# Binding the helical face of a Pontibacterium STAS/SEC14 domain

This site on a STAS/SEC14 domain-containing protein from Pontibacterium posed a problem of mixed chemistry. Aromatic and aliphatic side chains lay among charged ones, so a binder had to cover hydrophobic surface without stranding the neighbouring charges. Every effect on binding described here, like every structure, came from calculation rather than experiment.

Target sequence: MALSSEFEEKDGYVIARISGVEALPNEYHEQVRLILAYCEATQCFNVLIDETEAHSCFTVKQEYELSSWLLSNPLMVKMKRIAWIGKQDKYERAKVFEGFTRIQDIDFHVFRRREGAERWLRGGSR

Starting minibinder, 92 residues: MAFELSREERRRIRKRLREESEESGESLKEVVARLISELEEAVETSTAPPDERAFGRKLLPALRDYLARHGGSEEDLILVGFLAYWFARVFR

Backbone model:
Amino acid sequence: MALSSEFEEKDGYVIARISGVEALPNEYHEQVRLILAYCEATQCFNVLIDETEAHSCFTVKQEYELSSWLLSNPLMVKMKRIAWIGKQDKYERAKVFEGFTRIQDIDFHVFRRREGAERWLRGGSR
Amino acid sequence: MAFELSREERRRIRKRLREESEESGESLKEVVARLISELEEAVETSTAPPDERAFGRKLLPALRDYLARHGGSEEDLILVGFLAYWFARVFR
């Protein structure tokens, strides 16, 4: 069993649905690489990351490794608006990553509901 | 969109920073700067694994740089404090 990503193109943003159960180290890093590659290929850098069907068994060490990798990844500077939705028990971890991206002036935001996330990705007004 | 913490978490961080400020006589900005410096020293003297120390070496200067770029409003200090206190908890 492993993580996988499915992509859907919308008007002005991409939805990346991550699903499955992480069983091996660096599977999540590979999903992030796939997301960035898809954004590059479509030239769309507004993305909804939907982790509501993903299950992770990260250790504290793996969490550190992911955080360090994100901070040093140069492709993150190409992203415009990044919205995240996921399981309720992952919100505190997601808020920490939101903080990391904020200090790097990357527009990443955690949402509780999909509708709010998508409204923001379309420009916040319609 | 601005970074937001829950009302309770903001209060907890603000309270902790203000308590240290009152105890030391330092401004809130000085407290946060000292917190970053103390964590940098802890990273350098720690027996923690090299990758964990490397993360601290990237994060802590980034926090300092953020404050330099943004002027150190109370909201900026709460954000930096949140991340610094989080790092202190998970590093130890």

Binder helices 3 and 4 lay across the target's Tyr64, Val96, Phe100 and Ile103, while the amino-terminal loop reached an adjoining strand. In each round, a script mutated the running best, initially this design.

## The hydrophobic centre and its rim

Round 1 changed leucine 79 to valine and tryptophan 86 to tyrosine, which was predicted to be harmful. In helix 4, Val79 touched the target's Gly99 and Arg102 but no longer Ile103, while Tyr86 lost tryptophan's packing against Val96 and Phe100. The binder shifted, perhaps because the smaller side chains covered this surface poorly.

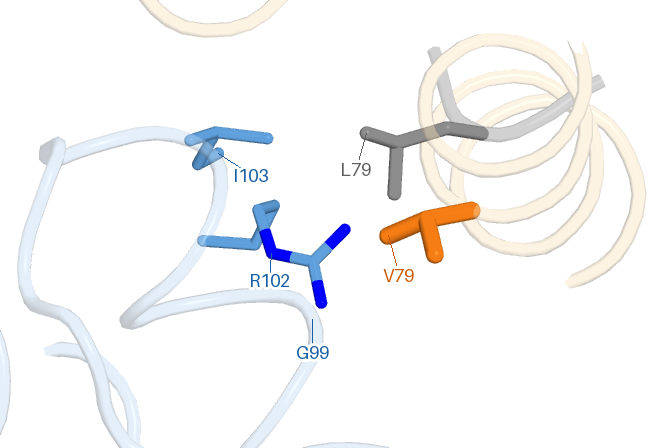
Leucine 79 to valine near target Gly99, Arg102 and Ile103, with the old side chain gray, the new one orange and target residues blue. Here and below, any dashes link polar atoms that lie close in one sampled model; the description keeps to bonds found in a majority of the models.

In round 2, glutamate 52 to phenylalanine with leucine 83 to isoleucine was predicted to be very harmful. Glu52 in helix 3 had rested against the target's Tyr64, and Leu83 in helix 4 against Gly99, Phe100 and Ile103. The mutant could not be placed reliably, leaving its contacts unknown.

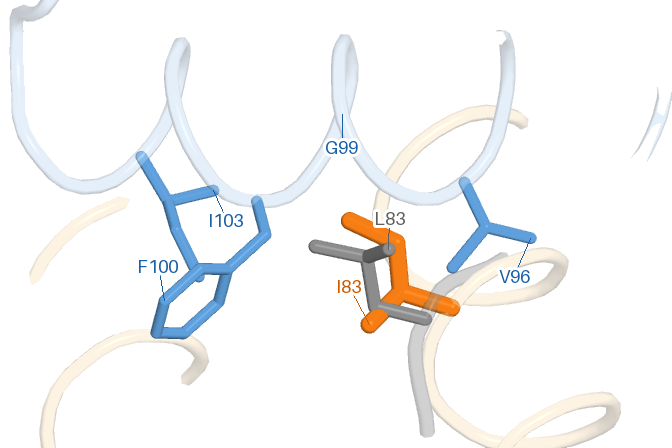
Leucine 83 to isoleucine near target Val96, Gly99, Phe100 and Ile103.

Round 3 paired glutamate 4 to asparagine with arginine 69 to phenylalanine and was also predicted to be very harmful. The loop residue Glu4 had made a backbone hydrogen bond with the target's Lys95. Arg69 in helix 3 had formed a salt bridge with Asp105 and a hydrogen bond to the Ile103 backbone, neither of which a phenyl ring could supply. No dependable binding arrangement emerged.

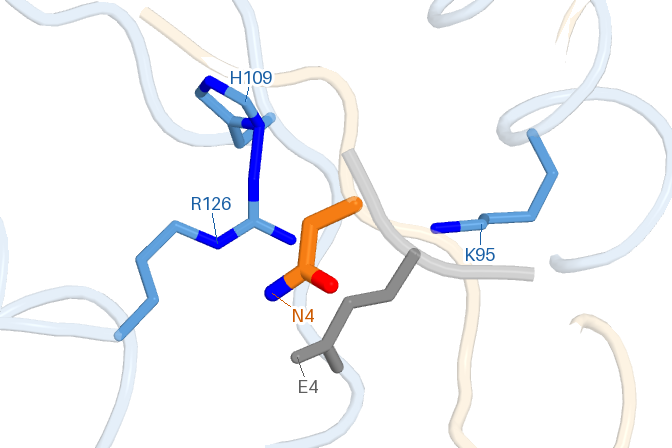
Glutamate 4 to asparagine near target Lys95, His109 and Arg126.

Tyrosine 66 to phenylalanine with arginine 69 to histidine, in round 4, was predicted to be severely harmful. Tyr66 in helix 3 had packed against the target's Arg102 and Ile103 and hydrogen-bonded to Arg102. Losing its hydroxyl and arginine's long, charged side chain may have loosened this rim, although the model was too uncertain to tell.

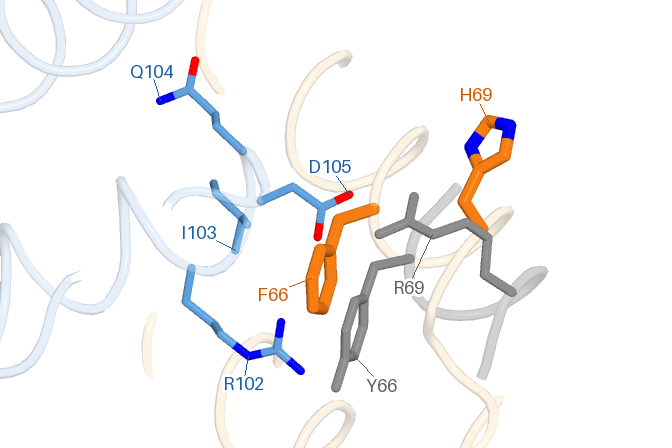
Tyrosine 66 to phenylalanine and arginine 69 to histidine near target Arg102, Ile103, Gln104 and Asp105.

## The helices and the amino-terminal loop

Round 5, leucine 59 to isoleucine, was predicted to be harmful. This helix 3 position kept the target's Phe100 and added Tyr64, but binder Asp51 lost its salt bridge with Lys61, and binder Leu83 lost Ile103. The cost may therefore have arisen elsewhere in the interface.

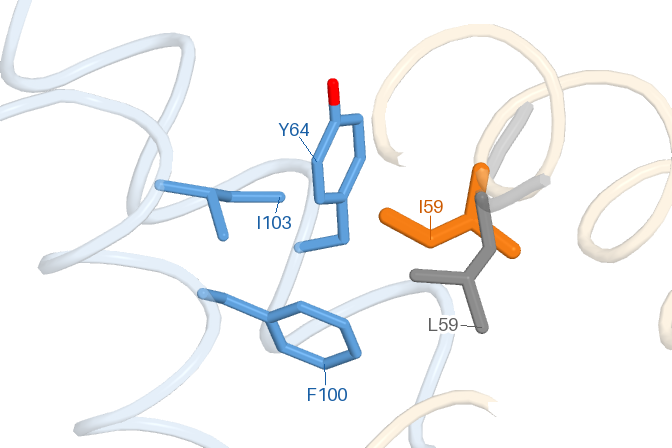
Leucine 59 to isoleucine near target Tyr64, Phe100 and Ile103, with the old binder laid onto the new pose.

For round 6, phenylalanine 3 to tyrosine with leucine 83 to isoleucine, the predicted effect was very harmful. Phe3 had lain against the target's Glu98, Gly99 and Arg102, adjoining the patch under Leu83. Without a trustworthy pose, the added hydroxyl could not be judged separately.

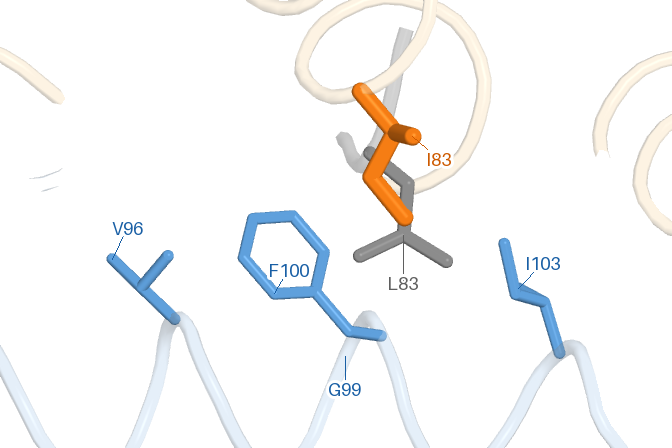
Leucine 83 to isoleucine beside target Val96, Gly99, Phe100 and Ile103.

Round 7 combined phenylalanine 3 to methionine with aspartate 51 to asparagine and was predicted to be harmless, though no improvement. Met3 moved to the target's Tyr91, Val110, Phe111 and Arg112, pairing its backbone with Val110. In helix 3, neutral Asn51 gave up both the Lys61 salt bridge and the like charge near Glu65, and made a backbone hydrogen bond with Ser68. Gains and losses apparently balanced, and the starting design remained the running best.

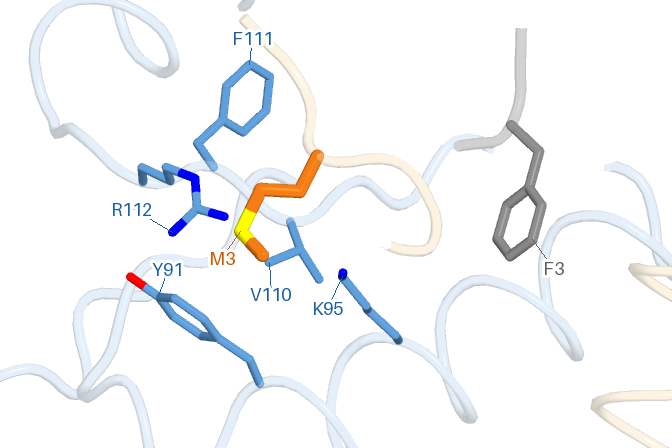
Phenylalanine 3 to methionine near target Tyr91, Val110, Phe111 and Arg112, with the old binder laid onto the new pose.

Aspartate 51 to glutamate with phenylalanine 87 to tryptophan was predicted in round 8 to be highly harmful. Phe87 in helix 4 had packed on the target's Tyr64, and Asp51 had paired with Lys61. Both replacements were larger and might have crowded the interface, but no credible pose was available to confirm this.

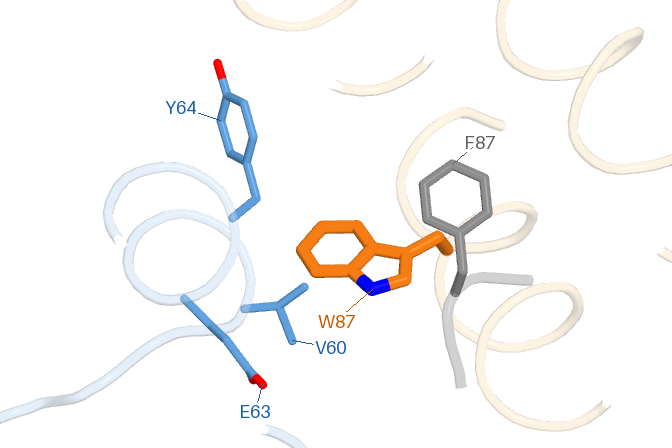
Phenylalanine 87 to tryptophan near target Val60, Glu63 and Tyr64.

Round 9, arginine 69 to glutamine with leucine 83 to glutamine, was predicted to be very harmful and left the binder's placement unresolved. It removed the charge facing the target's Asp105 and put a polar amide where leucine had met Phe100 and Ile103. Either could have been costly.

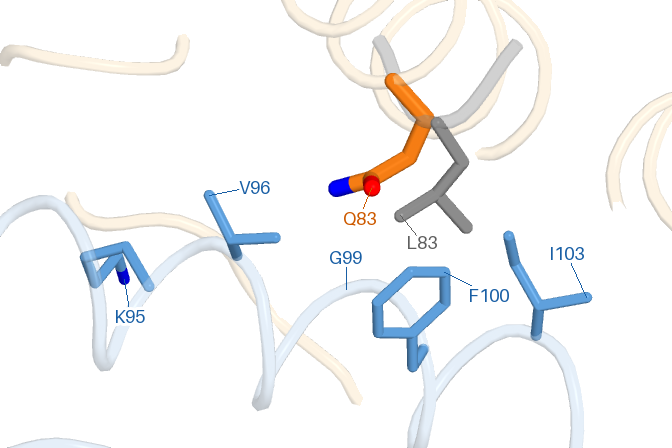
Leucine 83 to glutamine near target Val96, Gly99, Phe100 and Ile103.

In round 10, serine 6 to proline with leucine 63 to methionine was predicted to be helpful. Ser6 had lacked a lasting contact, whereas Pro6 packed against the target's Tyr91 and may have stiffened the loop. Met63 in helix 3 only grazed Ile103, on which leucine had packed. Neither mutation was tested alone, and both entered the running best.

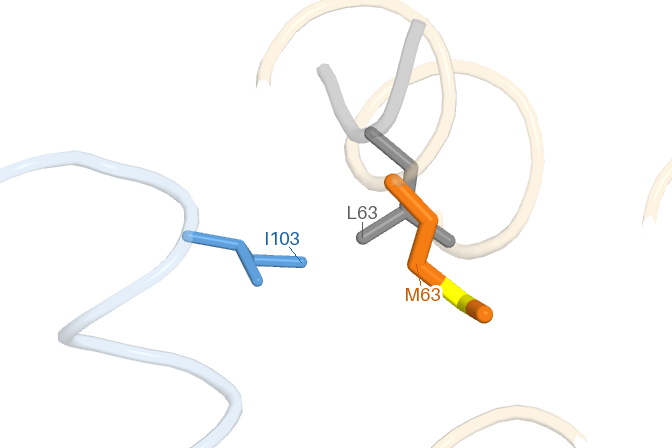
Leucine 63 to methionine near target Ile103.

## Packing around the target's Phe100

Round 11 made leucine 83 to isoleucine alone, and the prediction was strongly harmful. The side chain still met the target's Gly99, Phe100 and Ile103, although binder His70 lost its hydrogen bond to Asp105. The local contacts did not explain so large a penalty. Isoleucine branches nearer the backbone, which may have suited this helical position poorly.

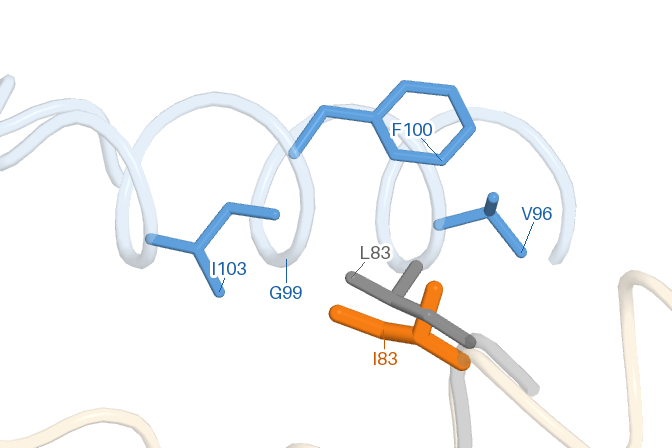
Leucine 83 to isoleucine with target Val96, Gly99, Phe100 and Ile103.

Tryptophan 86 to tyrosine, isolated in round 12, was predicted to be very harmful. Tyrosine retained the target's Val60 and Val96 but lost Phe100, suggesting that the broader indole ring was needed to span them.

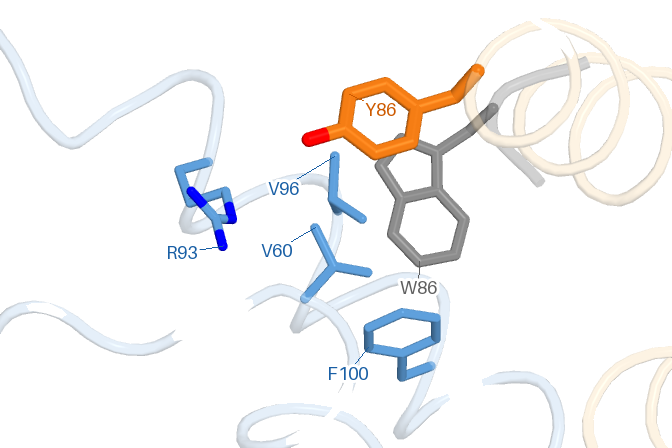
Tryptophan 86 to tyrosine near target Val60, Val96 and Phe100.

Round 13 returned to leucine 59 to isoleucine, now predicted to be helpful. Position 59 kept the target's Phe100 and exchanged Tyr64 for Gln104, while binder Glu52 gained a backbone hydrogen bond with Tyr64. The reversal from round 5 implied that the effect depended on the Pro6 and Met63 background. Ile59 was carried forward.

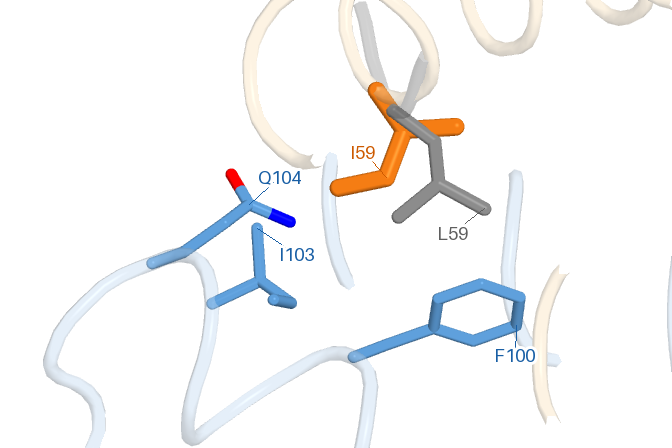
Leucine 59 to isoleucine near target Phe100, Ile103 and Gln104, with the old binder laid onto the new pose.

## Around the target's Tyr64 and the adjoining patch

Glutamate 4 to aspartate with glutamate 52 to histidine, in round 14, was predicted to be harmful. Asp4 preserved the backbone hydrogen bond with the target's Lys95. His52 packed against Lys61 and Tyr64 and removed the like charge near Glu65, but lost glutamate's Lys61 salt bridge and backbone hydrogen bond with Tyr64. Those losses may have outweighed the relief.

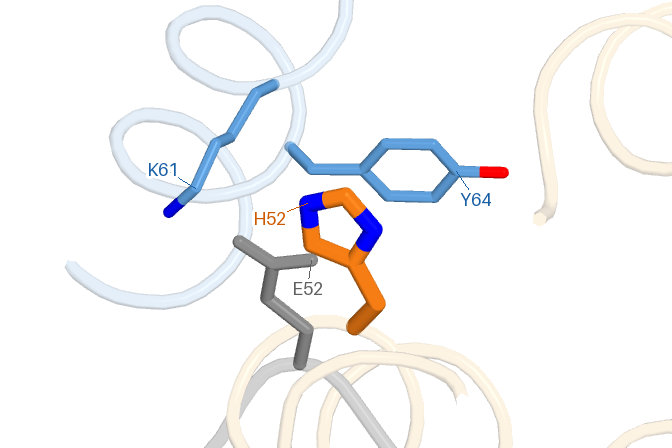
Glutamate 52 to histidine near target Lys61 and Tyr64, with the old binder laid onto the new pose.

Round 15 joined tryptophan 86 to tyrosine with phenylalanine 87 to leucine and was predicted to be harmful. Leu87 kept phenylalanine's contacts with the target's Tyr64 and Phe100. Tyr86 held Val96 and Phe100 but surrendered Val60, Glu63 and Tyr64, again suggesting that tyrosine covered too little surface.

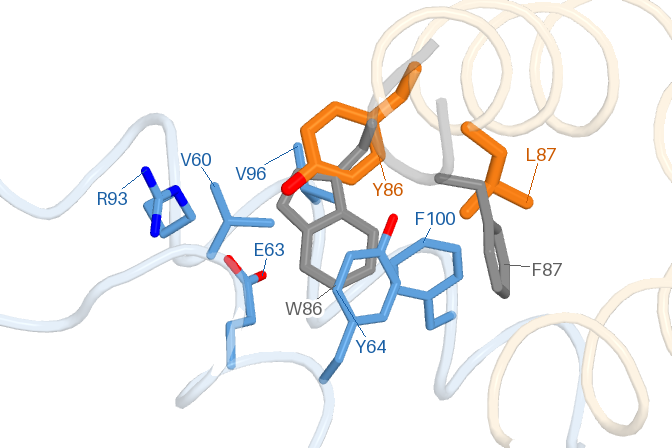
Tryptophan 86 to tyrosine and phenylalanine 87 to leucine near target Val60, Glu63, Tyr64, Val96 and Phe100.

In round 16, leucine 83 to isoleucine was once more predicted to be very harmful. Ile83 kept the target's Gly99, Phe100 and Ile103 but lost Val96, consistent with a requirement for leucine's particular shape.

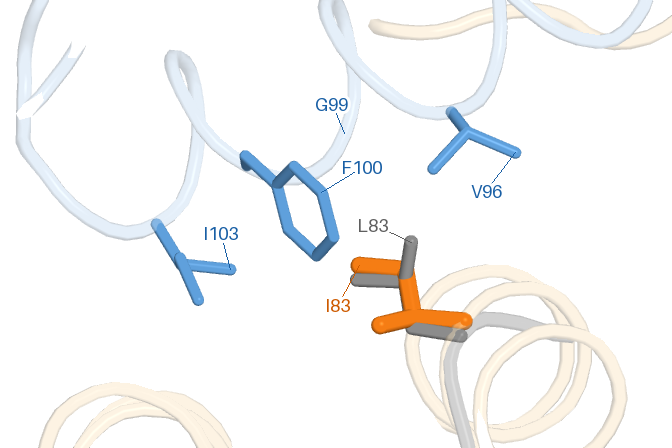
Leucine 83 to isoleucine alongside target Val96, Gly99, Phe100 and Ile103.

Round 17 combined glutamate 52 to histidine with phenylalanine 87 to leucine, a pairing predicted to be helpful. His52 gave up the salt bridge with the target's Lys61, but this time kept the backbone hydrogen bond with Tyr64 and packed against both Tyr64 and Glu65. Leu87 still met Tyr64 and Phe100. Removing charge repulsion while preserving the packing may have helped, though neither mutation was isolated. Both were kept.

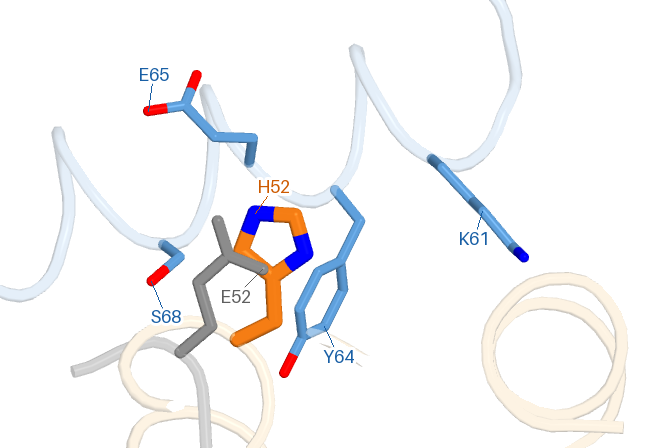
Glutamate 52 to histidine near target Lys61, Tyr64, Glu65 and Ser68.

## The resulting interface

The design from round 17 was the best overall, carrying Pro6, His52, Ile59, Met63 and Leu87. Its modelled interface was confident, and it was predicted to bind far better than the start.

Final sequence: MAFELPREERRRIRKRLREESEESGESLKEVVARLISELEEAVETSTAPPDHRAFGRKILPAMRDYLARHGGSEEDLILVGFLAYWLARVFR

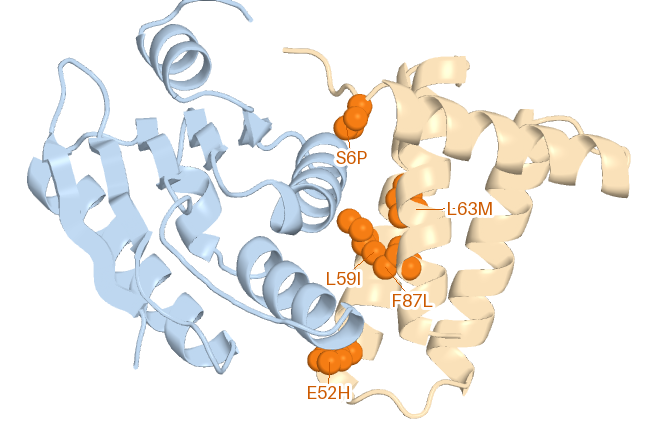
The whole final complex, with the target pale blue, the binder pale orange and side chains that differ from the start as orange spheres.

The predictions favored a closely fitted hydrophobic centre. The clearest preferences were leucine at binder position 83, over the target's Val96, Gly99, Phe100 and Ile103, and tryptophan at 86, spanning Val60, Tyr64 and Phe100. Isoleucine at 83 and tyrosine at 86 were the substitutions to avoid, since each was predicted to be very harmful alone.

Around that centre, the favored binder set His52, Phe55 and Leu87 against the target's Tyr64, and Pro6 against Tyr91. Isoleucine at 59 was preferred only with Pro6 and Met63 present. At the rim, the predictions supported keeping binder Tyr66 as a hydrogen-bond partner for Arg102 and binder Arg69 as a positive charge facing Asp105, although these were only ever replaced alongside other mutations.